Tuning a minibinder against the acetylase RimI

The target was RimI from Lachnospiraceae, an enzyme that acetylates ribosomal protein S18.

Target sequence: MTADDYEGVAGLWHTIKGFAIRSIDDSYEGVAKFLRRNPTTSVVARYKGEVVGAILCGHDGRRGCLYHVCVREDMRRKGIGKAMVVKCMEALKAEEISKVSLIAFTKNDVGNAFWKEIGWTERLDLNYYDFTLNTENIVRFNS

Starting binder, 93 residues: SEEEEIKEKLKEFLKRNDIYSKTIEIEDDKELKILRKIMEMSSNNDAGNFWKSLQKAASGDGSPESRKPLKDALDELVEELRREEEEEERRRR

Predicted starting complex, target first:
């Protein structure tokens, strides 16, 4: 994925019910900044030229993380999601990253089943803490 | 032959979709079936290595001896895709 893919990827994000869109992070400028720091690890999938899947993937030199993992609803259960994750993991391994993680809502039954099916480990032994650094980064959830 | 058509389509797909590229480009329903089968035939821990092995086999690089296991994997994938195509035709009747 490159910044040139933004319009198609953002279009896909807005079609997915329950998807969290953040006003600064998910702007063109926010995504372009992310891709400049992580130029090799994000993936887009196209079917007949249309964006049908995307993963923002990055790392801090120690751990990888996936953001906005999605596949267009009509294109699910066809191997696209797994293929995108495999490419992200291979790109991270090529940068000598030994572990990748993500954070999923507990109520996202479909997404959580996907991660379990492709062999990812659910962590029940950790607490997750966050702190908002910029209150102008407003989250909206697709209806 | 049908097998040769599937093999050519598979080679085109693998050439376009290098494991390290930033995109997965799927041009038609045949390529979508190819992608699904690649993901199904590999274990979760080995899918990346399987993809790379298929790419090596499809390119023909390396010595005949080091390429034999990779060629066998490519031939197995082609046979699985052919078998699925025949079964789908039978179900449509």
């Amino acid at each position: 994925m490159t910044a040139d893919d933004y319009e198609g990827v953002a279009g896909l994000w807005h079609t997915i019910k329950g998807f969290a869109i953040r006003s600064i992070d998910d702007s063109y400028e926010g995504v372009a900044k992310f891709l400049r720091r992580n130029p090799t690890t994000s993936v887009v999938a196209r079917y007949k030229g249309e964006v049908v899947g995307a993963i923002l993937c990055g790392h801090d030199g120690r751990r990888g993380c996936l953001y906005h993992v999605c596949v267009r609803e009509d294109m699910r259960r066809k191997g696209i999601g797994k293929a995108m994750v495999v490419k992200c993991m291979e790109a991270l391994k090529a940068e000598e990253i030994s572990k990748v993680s993500l954070i999923a809502f507990t109520k996202n039954d479909v997404g959580n089943a996907f991660w379990k099916e492709i062999g990812w480990t659910e962590r029940l032994d950790l607490n997750y803490y966050d702190f908002t650094l910029n209150t102008e980064n407003i989250v909206r959830f697709n209806s | 032959s049908e097998e040769e058509e599937i093999k050519e389509k598979l080679k085109e797909f693998l050439k376009r979709n290098d494991i390290y590229s930033k995109t997965i480009e799927i041009e038609d329903d045949k390529e979508l079936k190819i992608l699904r089968k690649i993901m199904e035939m590999s274990s979760n821990n080995d899918a990346g290595n399987f993809w790379k092995s298929l790419q090596k086999a499809a390119s023909g690089d390396g010595s005949p001896e080091s390429r034999k296991p990779l060629k066998d994997a490519l031939d197995e994938l082609v046979e699985e895709l052919r078998r699925e195509e025949e079964e789908e035709e039978r179900r449509r009747r």

The site on the target comprised a strand running through V44 and R46, the loop from M75 to G79, and the helix that follows, bearing I80, K82, A83, V86, K87 and E90, with E117 and I118 nearby. The starting binder paired its own strand with the target's and set two helices and their neighboring loops against the rest. All structures and binding effects here were computed, not measured, and may be mistaken. Every change was made in the binder, and each mutant was built on and compared with the current lead, initially the starting design.

The first mutant, Y20->L, E25->W and N44->I, ranked about the same. Leucine lay against target E90 as the tyrosine had, and tryptophan rested on target R46 without the glutamate's salt bridge. N44 had hydrogen-bonded to target K82 and the backbone of E117 and I118, whereas isoleucine made nonpolar contact with K82, M89 and I118. Packing may have compensated for the lost polar bonds. The starting design stayed.

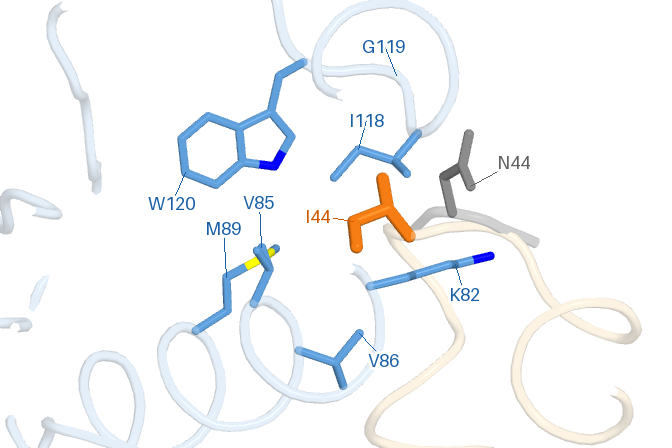
N44->I near target K82, M89 and I118, with the old side chain gray, the new one orange and target residues blue. Dashes in these pictures mark polar contacts in a single prediction; a bond that most other predictions lack is treated as absent in the text.

With S21->G, I24->L and R36->S, predicted affinity hardly moved. Glycine lost the serine's side-chain hydrogen bond to target K87 but kept the backbone one. L24 preserved the strand pairing with target V44 and R46, although its side chain touched only A45, where isoleucine had also reached V43, A83, M84 and K87. S36 nearly lost touch with target K78. These side-chain contacts seemed dispensable, but nothing was carried forward.

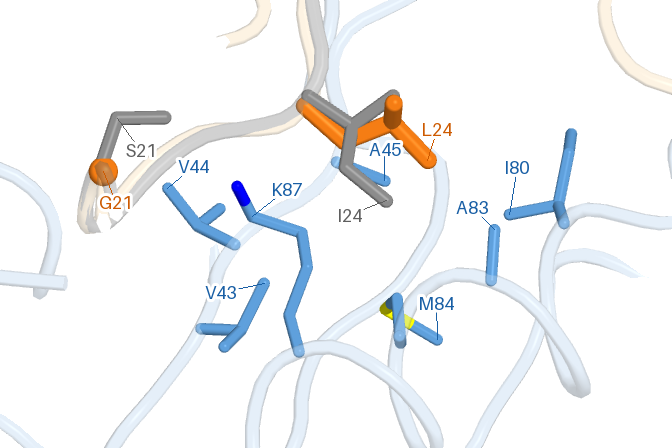
I24->L and S21->G with target V43 to A45, A83, M84 and K87.

A47->V with W51->D ranked far worse. A47 had sat against target V86, and W51 had covered A83 and K87. Neither replacement held a steady contact, and binder I19 and Y20 came away from target E90. A short, charged aspartate is a poor substitute for a broad ring on a nonpolar helix face, which may explain the loss, though the bulkier valine could have contributed.

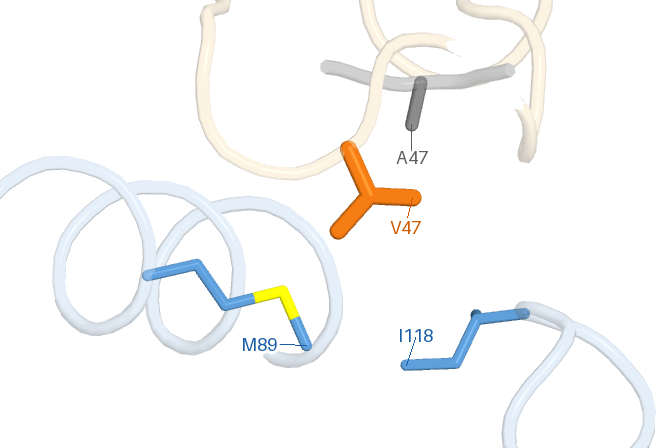
A47->V with target M89 and I118, the old binder laid onto the new pose.

D29->H with S43->N left the ranking essentially unchanged. The aspartate's hydrogen bond to target Y47 gave way to a glancing histidine contact. S43 had only brushed target K82, and asparagine found no steady partner. Binder S42 gained a hydrogen bond to K82, while N44 lost its bond to the target I118 backbone, perhaps an even exchange.

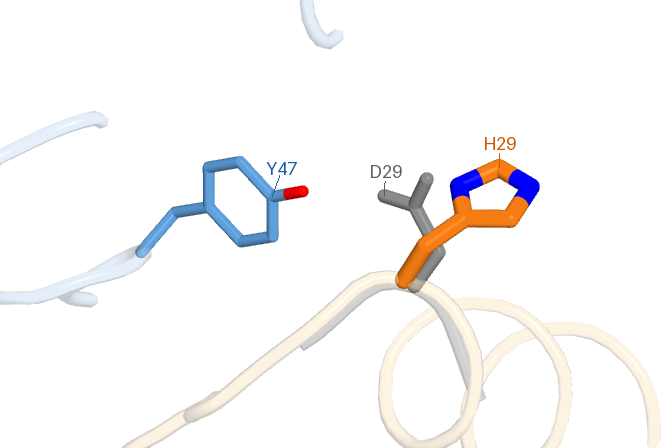
D29->H beside target Y47.

Predicted affinity rose with D72->A and L81->E. Both positions lay in the binder's fourth helix and had no steady target contact before or after. Elsewhere, binder L35 gained contact with target G79, W51 with V86, and the S42 backbone with K82. Those contacts had also appeared in mutants that did not improve, so they did not explain the gain. Alanine favors a helix more than aspartate does, making an effect through the binder's fold conceivable. This mutant became the current lead.

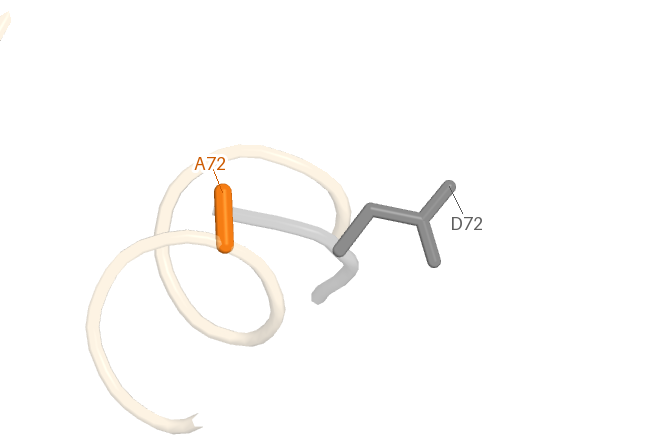
D72->A with the old binder laid onto the new pose and no target residue close enough to draw.

The combination K22->G, I24->L and S43->P ranked better. G22 kept the backbone hydrogen bonds to target M1 and V44, shedding the lysine's contacts with M1 and P39. L24 stayed paired with the target strand and still touched A45 and K87, but traded A83 and M84 for I80. P43 made no steady contact, and binder T23 gained a backbone bond to target K87. Glycine may have eased the approach to the strand, or proline stiffened its loop, but no change could be credited alone. All three were carried into the current lead.

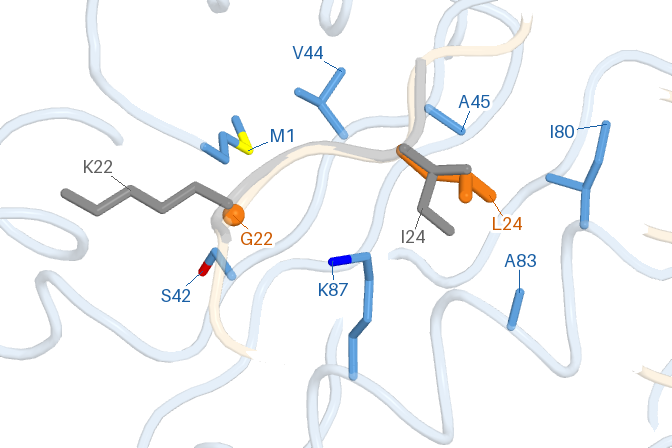
I24->L and K22->G among target M1, V44, A45, I80 and K87.

Predicted affinity fell sharply for I19->P, R36->S and N44->L. Proline gave up the isoleucine's contact with target E90 and made a backbone bond to K87, while S36 still touched target K78 and bonded to its backbone. L44 lost the asparagine's hold on target K82, E117 and I118 and gained nothing. Binder S21 and T23 also lost bonds to target K87, suggesting that both loops had been disturbed.

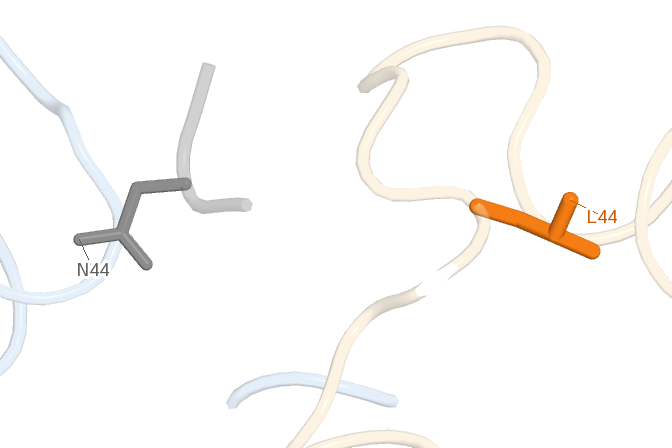
N44->L with the old binder laid onto the new pose and no target residue near enough to show.

S21->G with E25->V made no appreciable difference to the ranking. Glycine again kept only the backbone bond to target K87. Valine, which suits a strand, scarcely reached target R46 and could not form the salt bridge, so that ion pair appeared to add little.

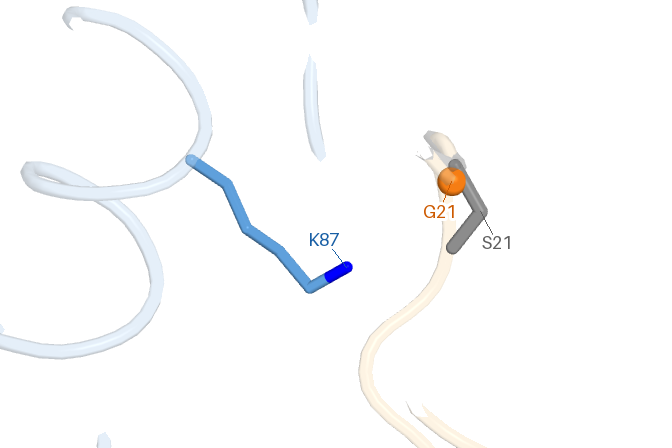
S21->G next to target K87.

I19->P and R36->S, this time with N44 intact, ranked worse. P19 left target E90 and only grazed K87, and binder Y20 lost E90 too. S36 again bonded to the target K78 backbone. Since R36->S had been tolerated in an earlier combination, the proline was the likelier cause, perhaps by constraining the loop. The drop was smaller than with N44->L included, so that change seemed to have added harm in this setting.

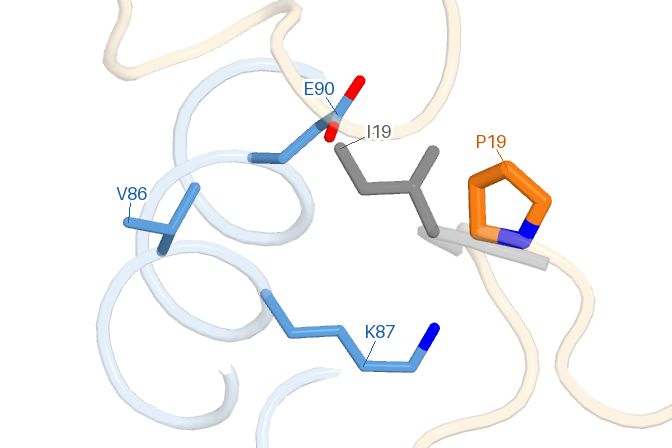
I19->P facing target V86, K87 and E90.

The mutant carrying S21->Y, L32->Y and L35->I ranked far worse. No reliable complex was predicted, so its contacts could not be read. In the current lead, S21 bonded to target K87, L32 nestled among Y47, M75, K78 and I80, and L35 lay on G79 and I80. Tyrosine may have been too large for the L32 pocket, though the other changes could not be cleared.

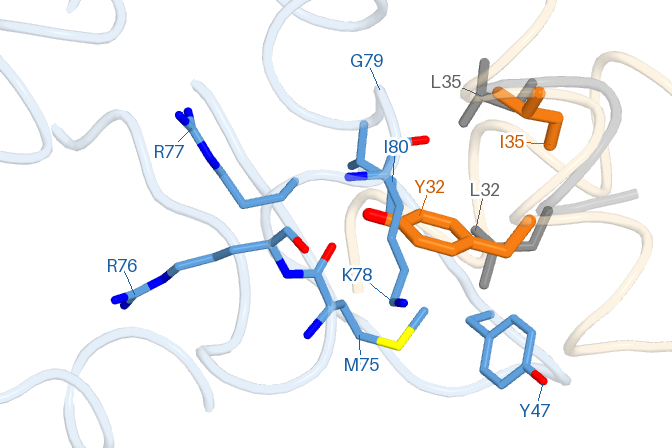
L32->Y and L35->I laid onto the earlier design's pose, with target Y47 and M75 to I80.

L35->V with K52->R ranked level with the current lead. The smaller valine still reached target G79 and I80, and binder R36 gained a backbone bond with K78. Arginine retained the salt bridge to target E90 but came close to the like-charged K93. Both changes preserved the existing chemistry, probably why little happened.

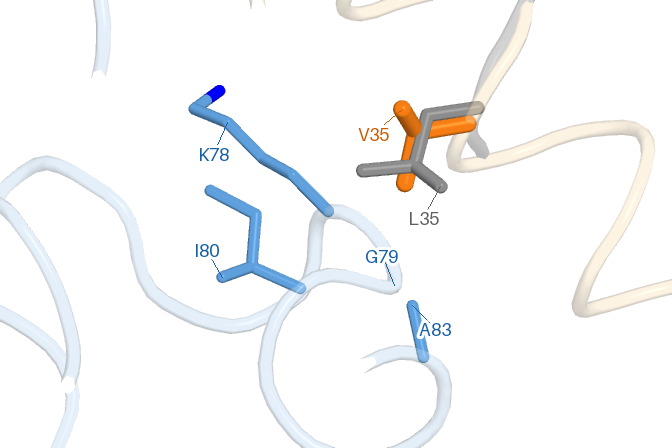
L35->V against target K78, G79, I80 and A83.

Y20->H, E27->L and L32->A brought a large fall in predicted affinity. The binder could not be placed with confidence. Y20 had rested on target E90 and E27 had merely skimmed K48, while L32 had filled the pocket lined by target Y47, M75, K78 and I80. Alanine would leave much of that space empty. Together with the tyrosine mutant, this suggested a need for a leucine-sized side chain, although position 32 was not changed alone in either.

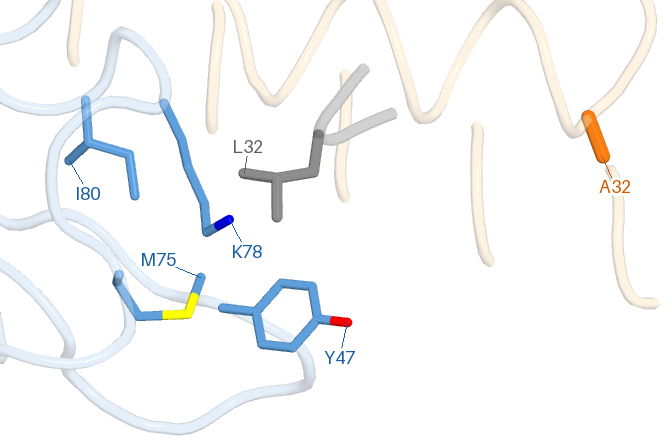
L32->A laid onto the earlier design's pose, among target Y47, M75, K78 and I80.

For T23->V with E25->V, predicted affinity held steady. V23 lay on target V44 like the similarly shaped threonine, though the backbone bond to K87 disappeared, as did the side-chain bond from binder S21. V25 again gave up the salt bridge to target R46. The strand seemed to depend more on backbone pairing than on these side chains.

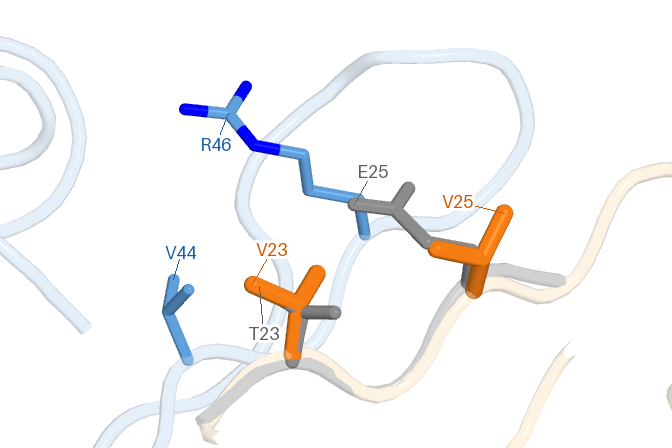
T23->V and E25->V opposite target V44 and R46.

I19->W, L24->I and A47->V ranked worse. Where I19 had touched only target E90, tryptophan spread across A83, V86, K87 and E90 and added hydrogen bonds. I24 regained target A83 and M84 but lost I80, and V47 stayed on V86 with a new backbone bond to E90. Meanwhile binder Y20, S21 and L35 lost their respective contacts with target E90, K87 and G79. The added bulk may have displaced neighbors, and new contacts were no guarantee of a better rank.

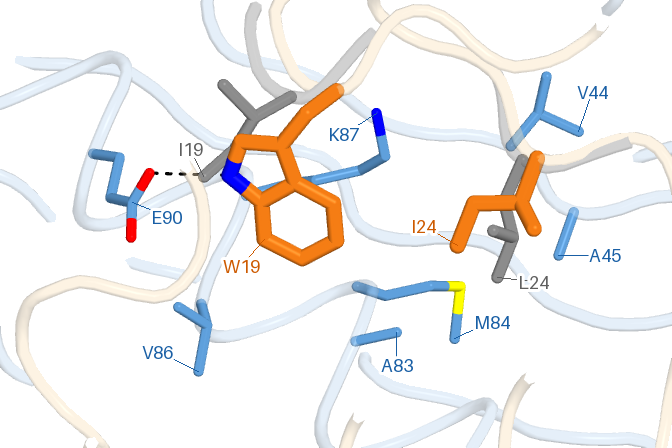
L24->I and I19->W with target A45, A83, M84, V86, K87 and E90.

Pairing L35->V with N44->L neither raised nor lowered predicted affinity noticeably. V35 kept target G79, but it, L24 and L32 all lost contact with target I80. L44 replaced the asparagine's hydrogen bonds with packing on target K82, M89 and I118, much as isoleucine had. A nonpolar residue here thus seemed acceptable when it reached that patch, which it had failed to do alongside I19->P and R36->S.

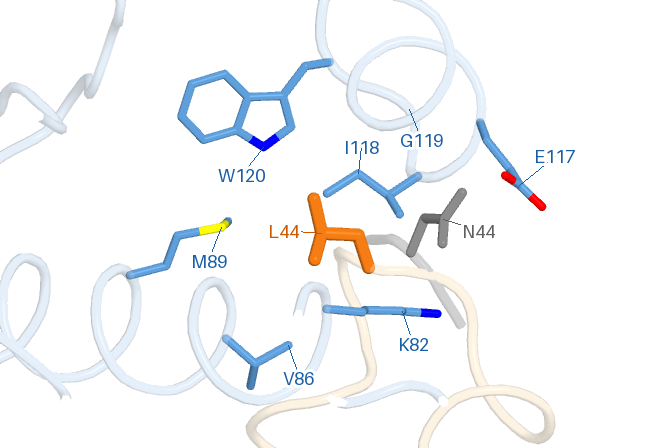
N44->L near target K82, M89, E117 and I118.

D28->V, D29->I and K52->R ranked far worse. The prediction gave no trustworthy binding arrangement. Previously D28 had lightly touched target Y47 and K48, D29 had hydrogen-bonded to Y47, and K52 had paired with E90. Both K52->R and loss of the D29 bond had been tolerated before. Suspicion therefore fell on putting two branched, nonpolar residues at the start of the binder's second helix, where aspartates often stabilize the first turn.

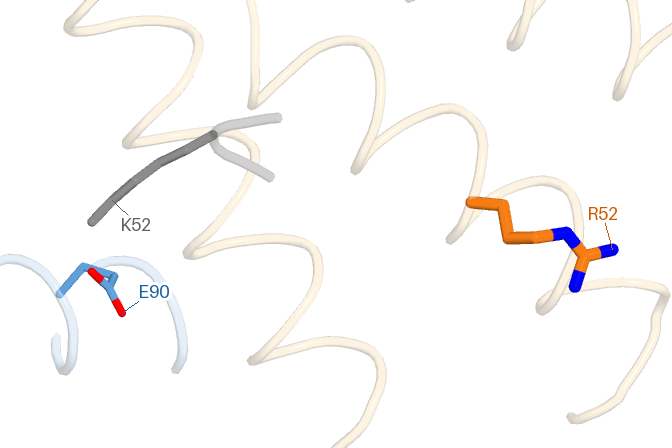
K52->R beside target E90, the mutant laid onto the earlier design's pose.

Predicted affinity fell with E27->Q and M39->R. Position 27 stayed marginal to target K48. M39 had lain across target G79, K82 and A83 with a backbone bond to K82, whereas arginine kept only G79. Binder W51 also lost target V86 and K87, and the salt bridge from binder E25 broke. A positive charge probably fitted poorly in a snug spot flanked by target R77, K78 and K82.

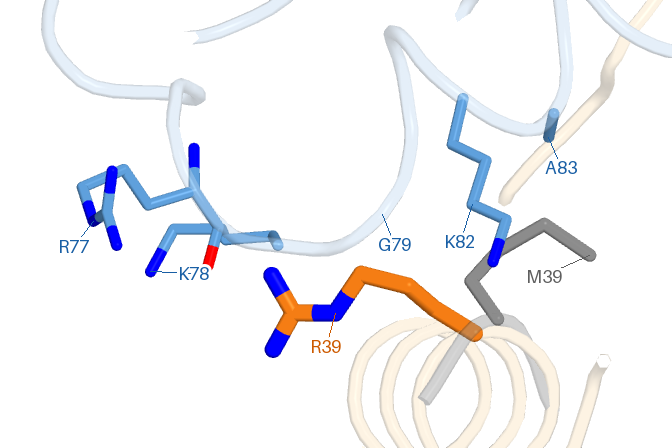
M39->R with target R77, K78, G79, K82 and A83.

The best design overall carried K22->G, I24->L, S43->P, D72->A and L81->E. It ranked better than the start, and its interface was predicted with confidence.

Final binder: SEEEEIKEKLKEFLKRNDIYSGTLEIEDDKELKILRKIMEMSPNNDAGNFWKSLQKAASGDGSPESRKPLKAALDELVEEERREEEEEERRRR

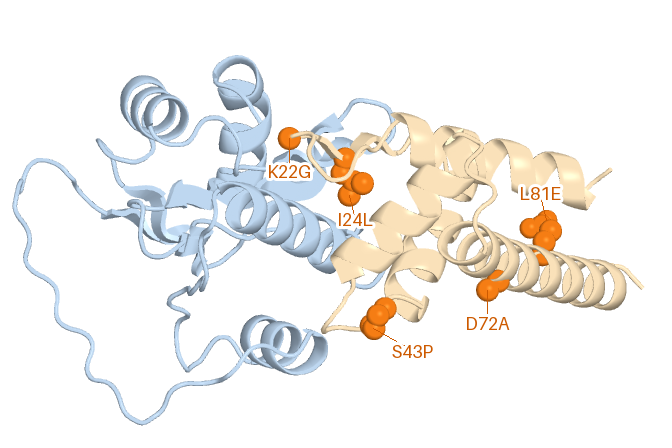
The whole final complex, target pale blue and binder pale orange, with side chains that differ from the start as orange spheres.

For this target, the predictions favored backbone pairing from binder positions 22, 24 and 26 to target M1, V44, R46 and K48, with leucine or isoleucine at 24. Beside that strand they favored a nonpolar surface: L32 in the Y47, M75, K78 and I80 pocket, leucine or valine at 35 over G79, M39 over A83, and a small A47 with an aromatic W51 along V86 and K87. The best design also kept I19 and a positive residue at 52 against target E90, and N44 bonded to target K82 and E117. The side-chain bonds of binder S21, E25 and D29 appeared negotiable.

The predictions argued against charge at binder positions 39 and 51, proline or tryptophan at 19, valine at 47, a much larger or smaller residue at 32, and nonpolar replacements for both D28 and D29. These warnings all came from combined changes and remain inferences. Positions away from the interface also deserved attention, since one predicted gain came entirely from changes that did not contact the target.